Mutating a minibinder against a flavin reductase like domain-containing protein

The target is a flavin reductase like domain-containing protein, or one domain of it.

Target sequence: MTVDATALRSVLRAHPSGVTVLTAAGSDGPLGVTVTSFTSISAEPALVAVALADTSTTWTKMAHSEHFAIHLLGADQVATALRFATPGVDRFAPPTAWYSGPFDVPYLAACRGRLLCSRHSTVRLGDHHLLVGSVEQVEHGERGDGLVHRHGDLQPVTTPPPART

Starting binder sequence: SRREEVRKEMQRLFARLYKEHGKTREARQRMLTLFEQFLVALAASDDPEAVLAEYRARFDALVAAQ

Modelled complex:
Amino acid sequence: MTVDATALRSVLRAHPSGVTVLTAAGSDGPLGVTVTSFTSISAEPALVAVALADTSTTWTKMAHSEHFAIHLLGADQVATALRFATPGVDRFAPPTAWYSGPFDVPYLAACRGRLLCSRHSTVRLGDHHLLVGSVEQVEHGERGDGLVHRHGDLQPVTTPPPART
Amino acid sequence: SRREEVRKEMQRLFARLYKEHGKTREARQRMLTLFEQFLVALAASDDPEAVLAEYRARFDALVAAQ
């Protein structure tokens, strides 16, 4: 029995997903791609995962990279998310603010949080690979609301004002 | 630039020490913290060679403490 792919996509579009940018060192320069499939897996051991399409140029070029970073984007980073989702552009050219972190992993200068990961395992599932990362370092970025993908749009998360007593 | 050459030299040292001496989560965390401090110091300095020498010594001391 096969589920209708159109029906599946229609249901999934309403589900909000956090927006991240995955970065890695490539042989020809920095690699990066916007990912909305990020999930936490385990706290002890600290494991996270992202799904990347088989056809992703970033996935293909990072095949031998032992380390990568996951950047949790803030609500004010729509332009960053769009840039790292756009094919055929130099995502690391100005105005992208970035620097080389440990293991030459490209670090975006601004984010809500950053996870430095080592490759734990990779699982091929359909037309995607699930990349499981062991979290080696956690860095907090600027405080504020995260960026959410929903209904094909990027939206800030709205945080109610904190209650005062 | 010499700043970039120093960064690459320290990255090679760091990667080697991380592989050889990063047996525990605590050891890996200490080495990562020191490398991040190196990056900050390198960015702020007008003397990359002095930063290289300082942090090479700090990495050597870190791994010697076992």

Nothing here is measured: every structure and every outcome is a computed prediction.

Mutant 1. Under Thr33→Asn + Glu36→Thr, the interface is predicted to become stronger. Both positions lie in the binder's second helix. Residue 33 only grazes target Gln137, before and after. Glu36 rests on target Pro102, whereas Thr36 brushes target Gln137 and Glu139. Removing a negative charge near that glutamate may help, though the mutations are not tested separately. Both enter the parent sequence.

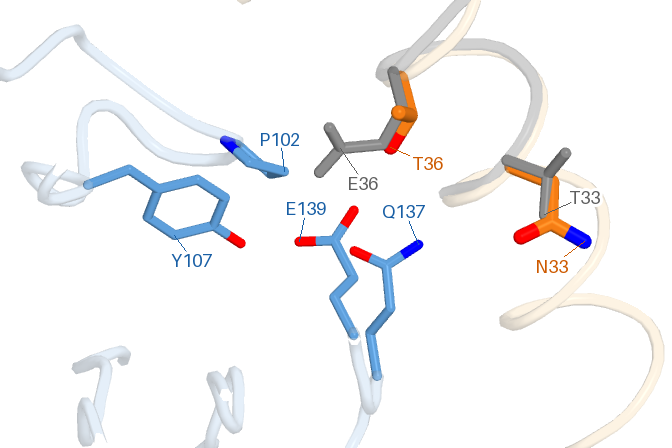
Thr33→Asn + Glu36→Thr near target Pro102, Tyr107, Gln137 and Glu139, with old side chains gray, new ones orange and target residues blue. The close-ups each come from a single predicted structure, whose polar contacts are dashed; the description keeps to bonds found in a majority of the models.

Mutant 2. With Val40→Ala, the binder is expected to bind more readily. Neither side chain at this second-helix position touches the target consistently, so contacts do not explain the gain. Alanine generally suits a helix better than β-branched valine, which may contribute. Ala40 is kept.

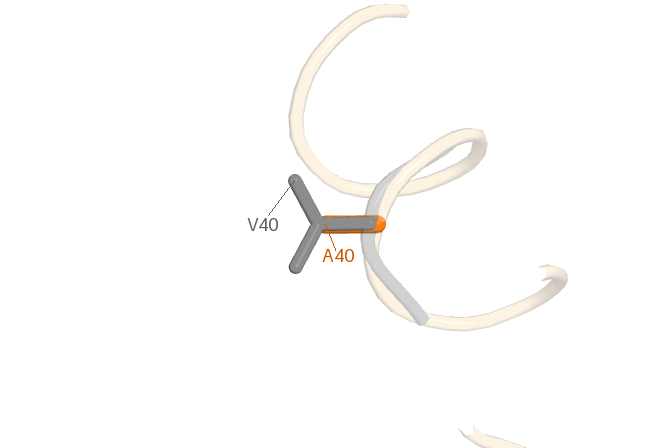
Val40→Ala, with no target residue close enough to draw.

Mutant 3. Arg7→Tyr + Phe35→Trp behaves in the model as a severely compromised binder, with no reliable bound arrangement. In the parent sequence, first-helix Arg7 lies against target Ser100 and forms a salt bridge with target Asp104, while second-helix Phe35 covers target Pro102. Tyrosine cannot supply the charge, and tryptophan may be too bulky. Either could be responsible, and both are dropped.

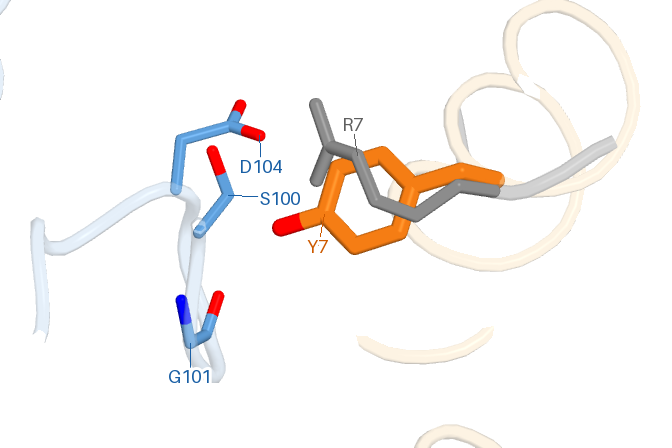
Arg7→Tyr, laid onto the parent's pose, beside target Ser100, Gly101 and Asp104.

Mutant 4. With Gln29→Asn + Leu32→Asn in place, predicted binding is far worse, and the model cannot place the binder with confidence. Gln29 has no lasting target contact at this stage, but Leu32 nestles among target Pro102, Leu116, Glu136 and Gln137. A polar amide in this partly hydrophobic site is the likelier problem. The parent sequence stands.

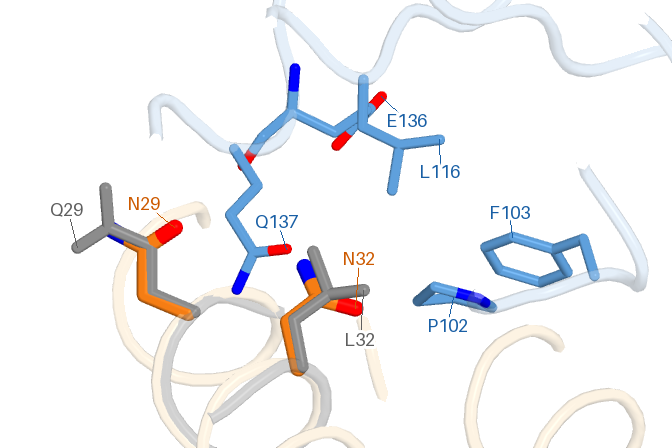
Gln29→Asn + Leu32→Asn, laid onto the parent's pose, near target Pro102, Phe103, Leu116, Glu136 and Gln137.

Mutant 5. For Arg25→Asn + Leu32→Phe, the computed verdict is strongly detrimental, again without a dependable pose. Asparagine cannot reproduce the salt bridge from second-helix Arg25 to Glu44 in a target loop. Phenylalanine keeps position 32 hydrophobic, but its rigid ring may not fit where leucine does. Neither mutation is retained.

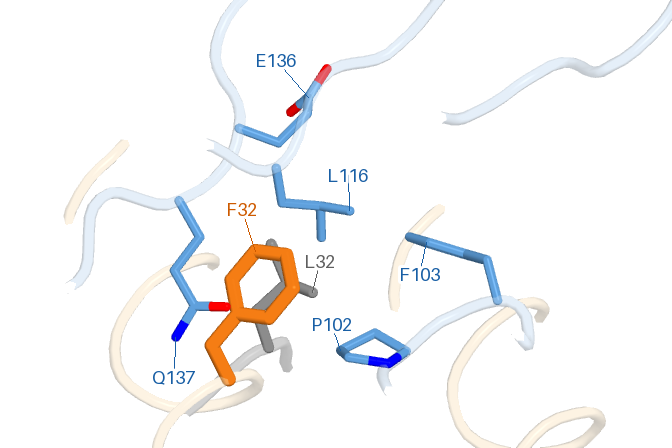
Leu32→Phe among target Pro102, Phe103, Leu116, Glu136 and Gln137.

Mutant 6. Under Gln11→Glu + Leu39→Val, the modelled interface becomes much weaker and its geometry uncertain. First-helix Gln11 normally leans on target Phe103 and hydrogen-bonds to its backbone, while second-helix Leu39 rests on target Gly101. Glutamate loses the amide's hydrogen-bond donor and brings negative charge near target Asp104, a plausible cause, although the valine may also matter. The pair is discarded.

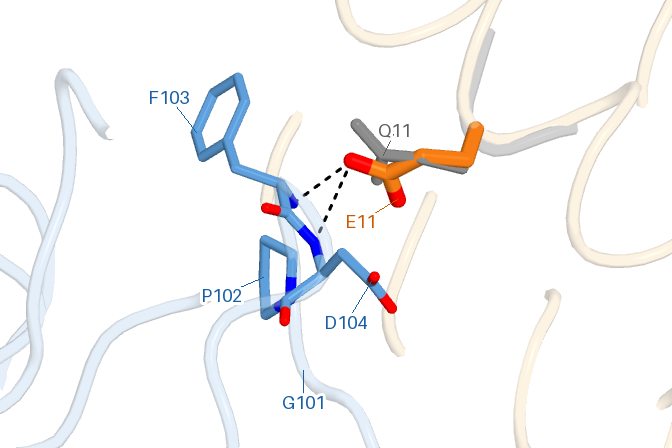
Gln11→Glu beside target Gly101, Pro102, Phe103 and Asp104.

Mutant 7. Carrying Gln11→Glu + Phe14→Leu, the binder is predicted to bind far less readily, and no convincing pose emerges. Phe14, in the first helix, packs against target Pro102 and Phe103, and leucine offers them less surface and no aromatic face. Sharing Glu11 with the previous mutant adds to the suspicion against that charge, but leaves the cost of Leu14 unknown. The parent sequence is unchanged.

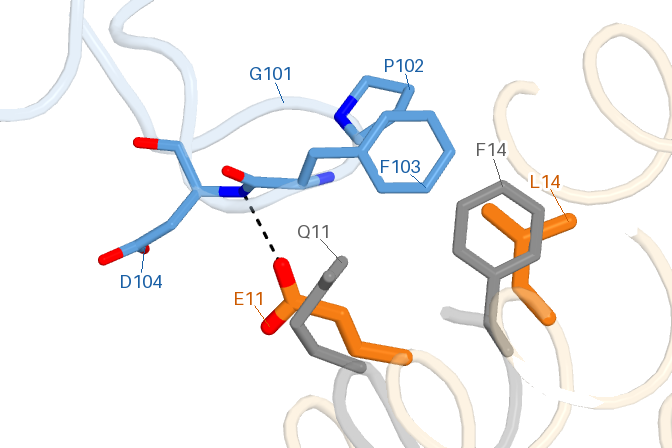
Gln11→Glu + Phe14→Leu near target Gly101, Pro102, Phe103 and Asp104.

Mutant 8. Arg25→Tyr + Phe35→Thr is modelled as a poorer binder. Tyr25 gives up the salt bridge to target Glu44 and finds no stable replacement, while Thr35 still meets target Pro102. Elsewhere, binder Gln11 trades packing on target Phe103 for hydrogen bonds to target Asp104 and the Gly101 backbone. Binder Gln29 bonds to the target Glu136 backbone, and binder Leu32 leaves target Leu116. The lost charge pair or threonine's polarity may outweigh the new bonds. Neither mutation is kept.

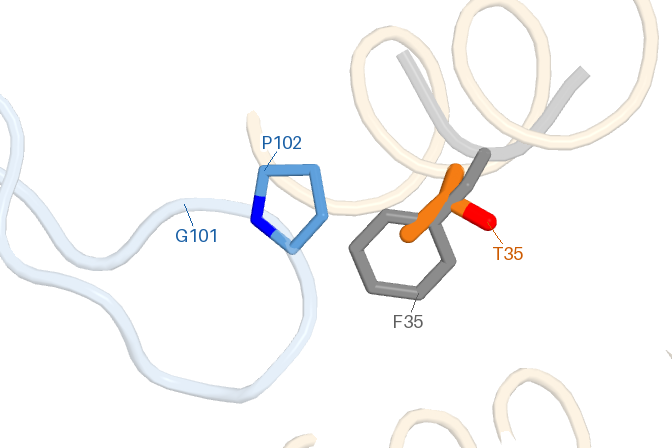
Phe35→Thr next to target Gly101 and Pro102.

Mutant 9. With Leu39→Gly + Ala43→His in place, predicted binding improves. Gly39 gives up leucine's packing on target Gly101 and only skims target Tyr99 and Ser100. One helical turn along, His43 reaches a target strand that alanine does not, hydrogen-bonding to the Trp98 backbone and packing against Tyr99. Glycine may make room for this approach, but neither mutation is isolated.

Other contacts shift too. Binder Gln11 engages target Asp104 and the Gly101 backbone, and binder Gln29 bonds to the target Glu136 backbone. Binder Gln11 and Ala15 stop packing on target Phe103, and binder Tyr18 loses its hydrogen bond to target Glu136. Both mutations join the parent sequence.

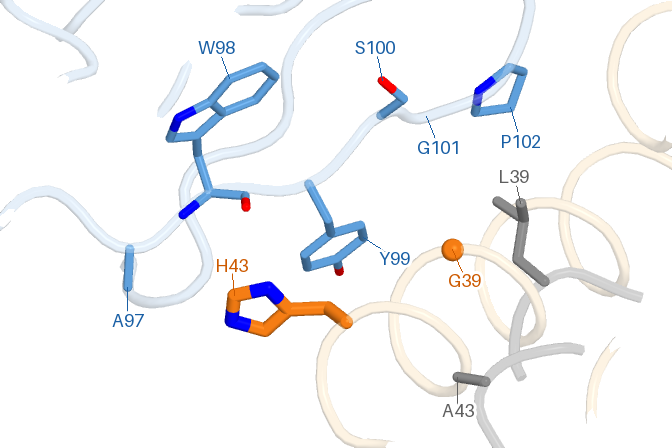
Leu39→Gly + Ala43→His along target Trp98, Tyr99, Ser100 and Gly101.

Mutant 10. For Gln11→Ser + Phe35→Val, the computed verdict is beneficial. Ser11 keeps the hydrogen bond to target Asp104, though it loses glutamine's packing there and its bond to the target Gly101 backbone. Val35 lets go of target Gly101 but stays on target Pro102. The shorter contact list does not itself explain the gain; smaller side chains may let the helices settle more comfortably. Both are carried forward.

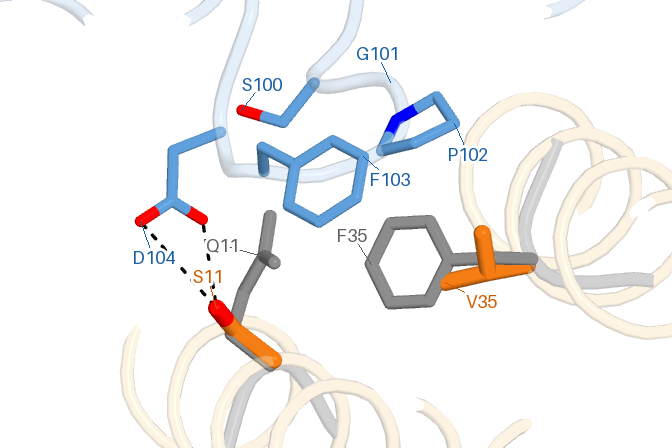
Gln11→Ser + Phe35→Val around target Gly101, Pro102, Phe103 and Asp104.

Mutant 11. Under Arg7→Lys + Tyr18→Asp, the interface is expected to become far weaker. Lys7, although still positive, loses the salt bridge to target Asp104 and scarcely reaches target Ser100. First-helix Asp18 abandons tyrosine's packing on target Phe103, and binder Ser11 also loses its bond to target Asp104. Binder Arg28 now pairs with target Glu136 and binder Leu32 regains target Leu116, apparently too little to offset the first helix's losses. The parent sequence stands.

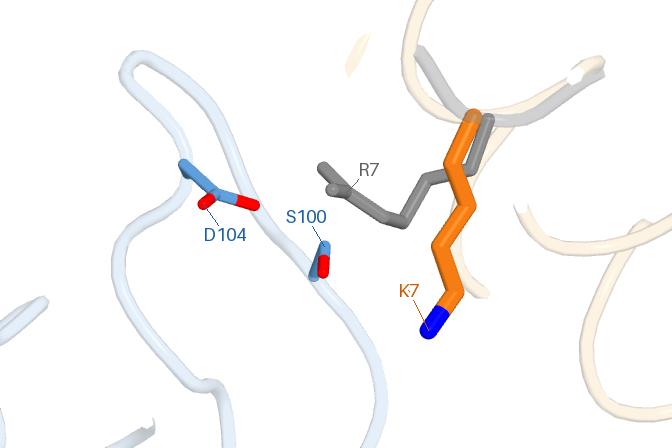
Arg7→Lys beside target Ser100 and Asp104.

Mutant 12. With Leu32→Met, the binder is predicted to bind about as before. In the current parent sequence, Leu32 touches target Pro102, Phe103, Glu136 and Gln137, and its backbone hydrogen-bonds to that glutamine. Met32 keeps only the packing on target Pro102 and Phe103, while binder His43 picks up target Ala97. A flexible hydrophobic chain seems an adequate substitute, but with no advantage, leucine stays.

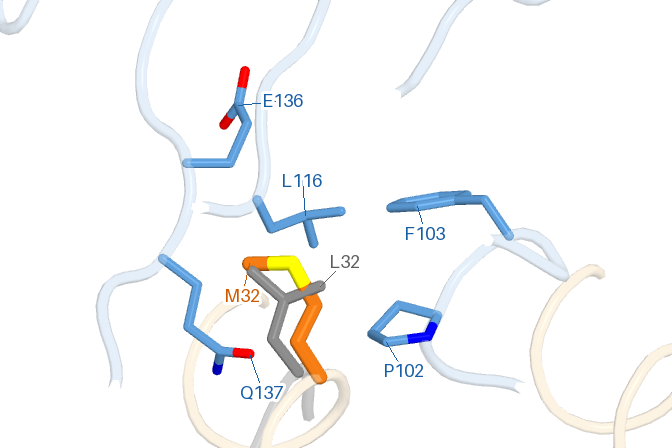
Leu32→Met among target Pro102, Phe103, Leu116, Glu136 and Gln137.

Mutant 13. His21→Tyr + Leu32→Met behaves in the model much like the parent sequence. Position 21, in the first helix, has no persistent target contact with either ring. Met32 again covers target Pro102 and Phe103, this time also reaching target Glu136. The tyrosine appears to add nothing, and neither mutation is adopted.

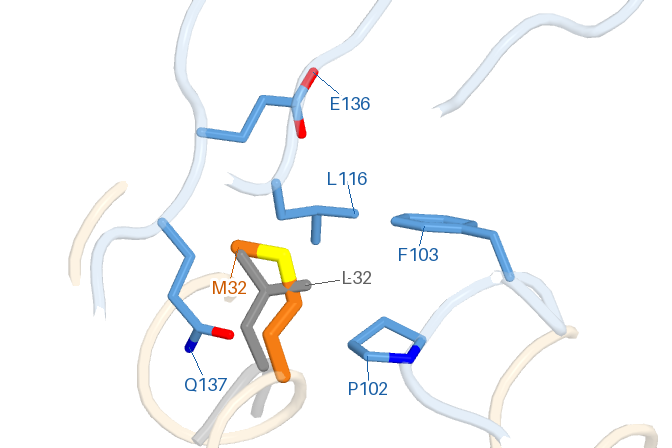
Leu32→Met with target Pro102, Phe103, Glu136 and Gln137 nearby.

Mutant 14. With Val35→Phe + Thr36→Glu in place, predicted binding is far worse and no trustworthy pose remains. Val35 sits on target Pro102, and Thr36 by now packs against target Tyr107 and hydrogen-bonds to target Gln137. Both mutations restore starting residues, so their effect seems to depend on context: the remodelled interface may lack room for the ring, or hold the carboxylate too near target Glu139. Both are rejected.

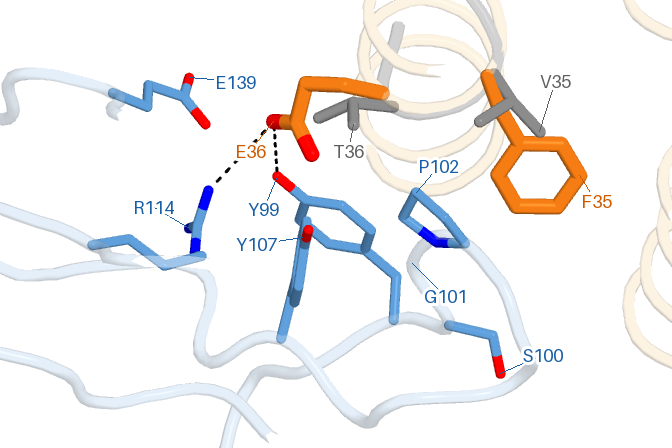
Val35→Phe + Thr36→Glu near target Pro102, Tyr107, Arg114 and Glu139.

Mutant 15. For Leu32→Met + Asp60→Ala, the computed verdict is inconsequential. Met32 contacts target Pro102, Glu136 and Gln137, without leucine's backbone hydrogen bond. Position 60, in the third helix, makes no regular target contact as either residue. Across the methionine mutants, packing on target Pro102 is the constant, suggesting that it matters most here. The parent sequence is retained.

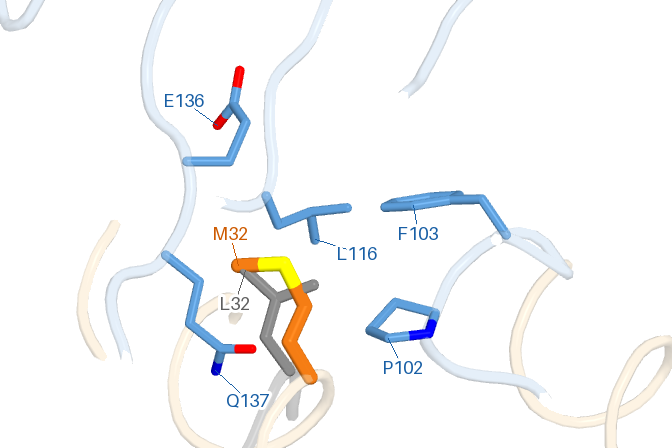
Leu32→Met facing target Pro102, Leu116, Glu136 and Gln137.

Mutant 16. Under Thr36→Trp, the modelled interface becomes much weaker, leaving the binder's placement unresolved. This single mutation shows that position 36 is sensitive in its own right. Threonine fits against target Tyr107 while bonding to target Gln137; the much larger indole probably crowds the site and cannot reproduce that bond. Thr36 stays.

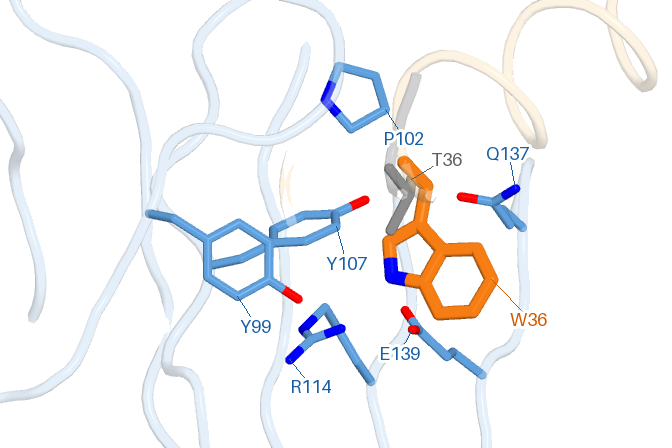
Thr36→Trp amid target Tyr99, Pro102, Tyr107, Gln137 and Glu139.

Mutant 17. Carrying Gln29→Lys + Ala40→Glu, the binder is expected to bind far less readily. Lys29 loses glutamine's hydrogen bond to the target Glu136 backbone and forms no lasting substitute. Ala40 now rests on target Tyr99, and Glu40 keeps that contact but puts a charge beside the ring. Binder Leu32 regains target Leu116. The lost bond or the cost of partly burying a carboxylate could explain the decline, and neither mutation is kept.

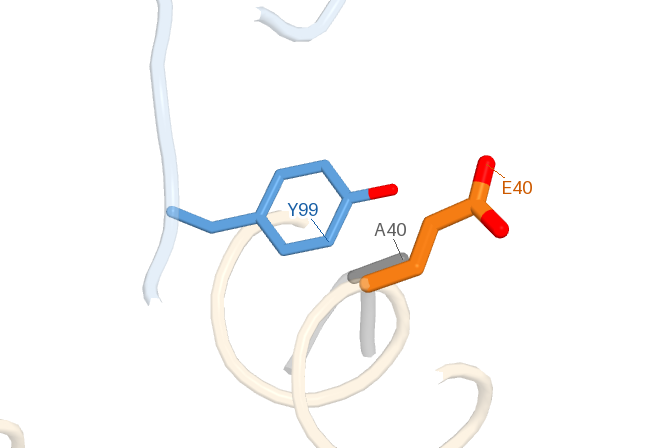
Ala40→Glu against target Tyr99.

The best design overall is mutant 10, carrying Gln11→Ser + Thr33→Asn + Phe35→Val + Glu36→Thr + Leu39→Gly + Val40→Ala + Ala43→His. It is predicted to bind far better than the starting design, with a confidently modelled interface.

Final binder sequence: SRREEVRKEMSRLFARLYKEHGKTREARQRMLNLVTQFGAALHASDDPEAVLAEYRARFDALVAAQ

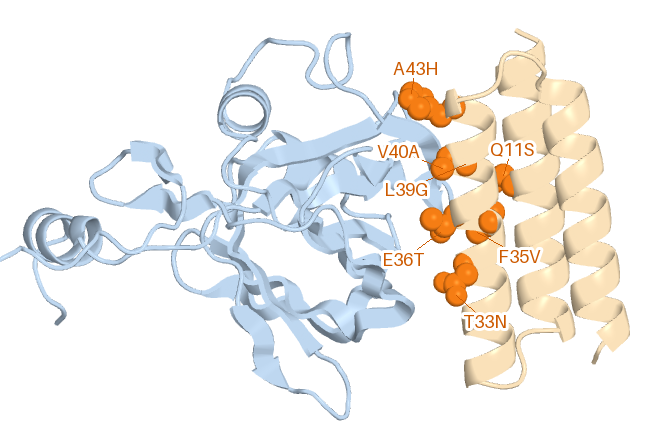
The final complex, with the target pale blue, the binder pale orange and side chains that differ from the start as orange spheres.

Against this target, the predictions favor hydrophobic cover for its Pro102 and Phe103: aromatic residues at binder positions 14 and 18, leucine or methionine at 32, and compact valine at 35. Target Asp104 is best served by binder Arg7 and a small, neutral hydrogen-bond donor such as Ser11. Along target Glu136 and Gln137, the favored partners are uncharged and polar: binder Gln29, Asn33 and Thr36, all making hydrogen bonds in the final model. At target Trp98 and Tyr99, the preferred arrangement is small binder residues at 39 and 40, followed by His43 reaching the strand.

The predictions argue most directly against tryptophan at binder position 36. Since the other evidence comes from paired mutations, they more tentatively disfavor acidic residues at 11, 18, 36 and 40, asparagine or phenylalanine at 32, large rings at 35, and replacing Arg7, Arg25 or Gln29.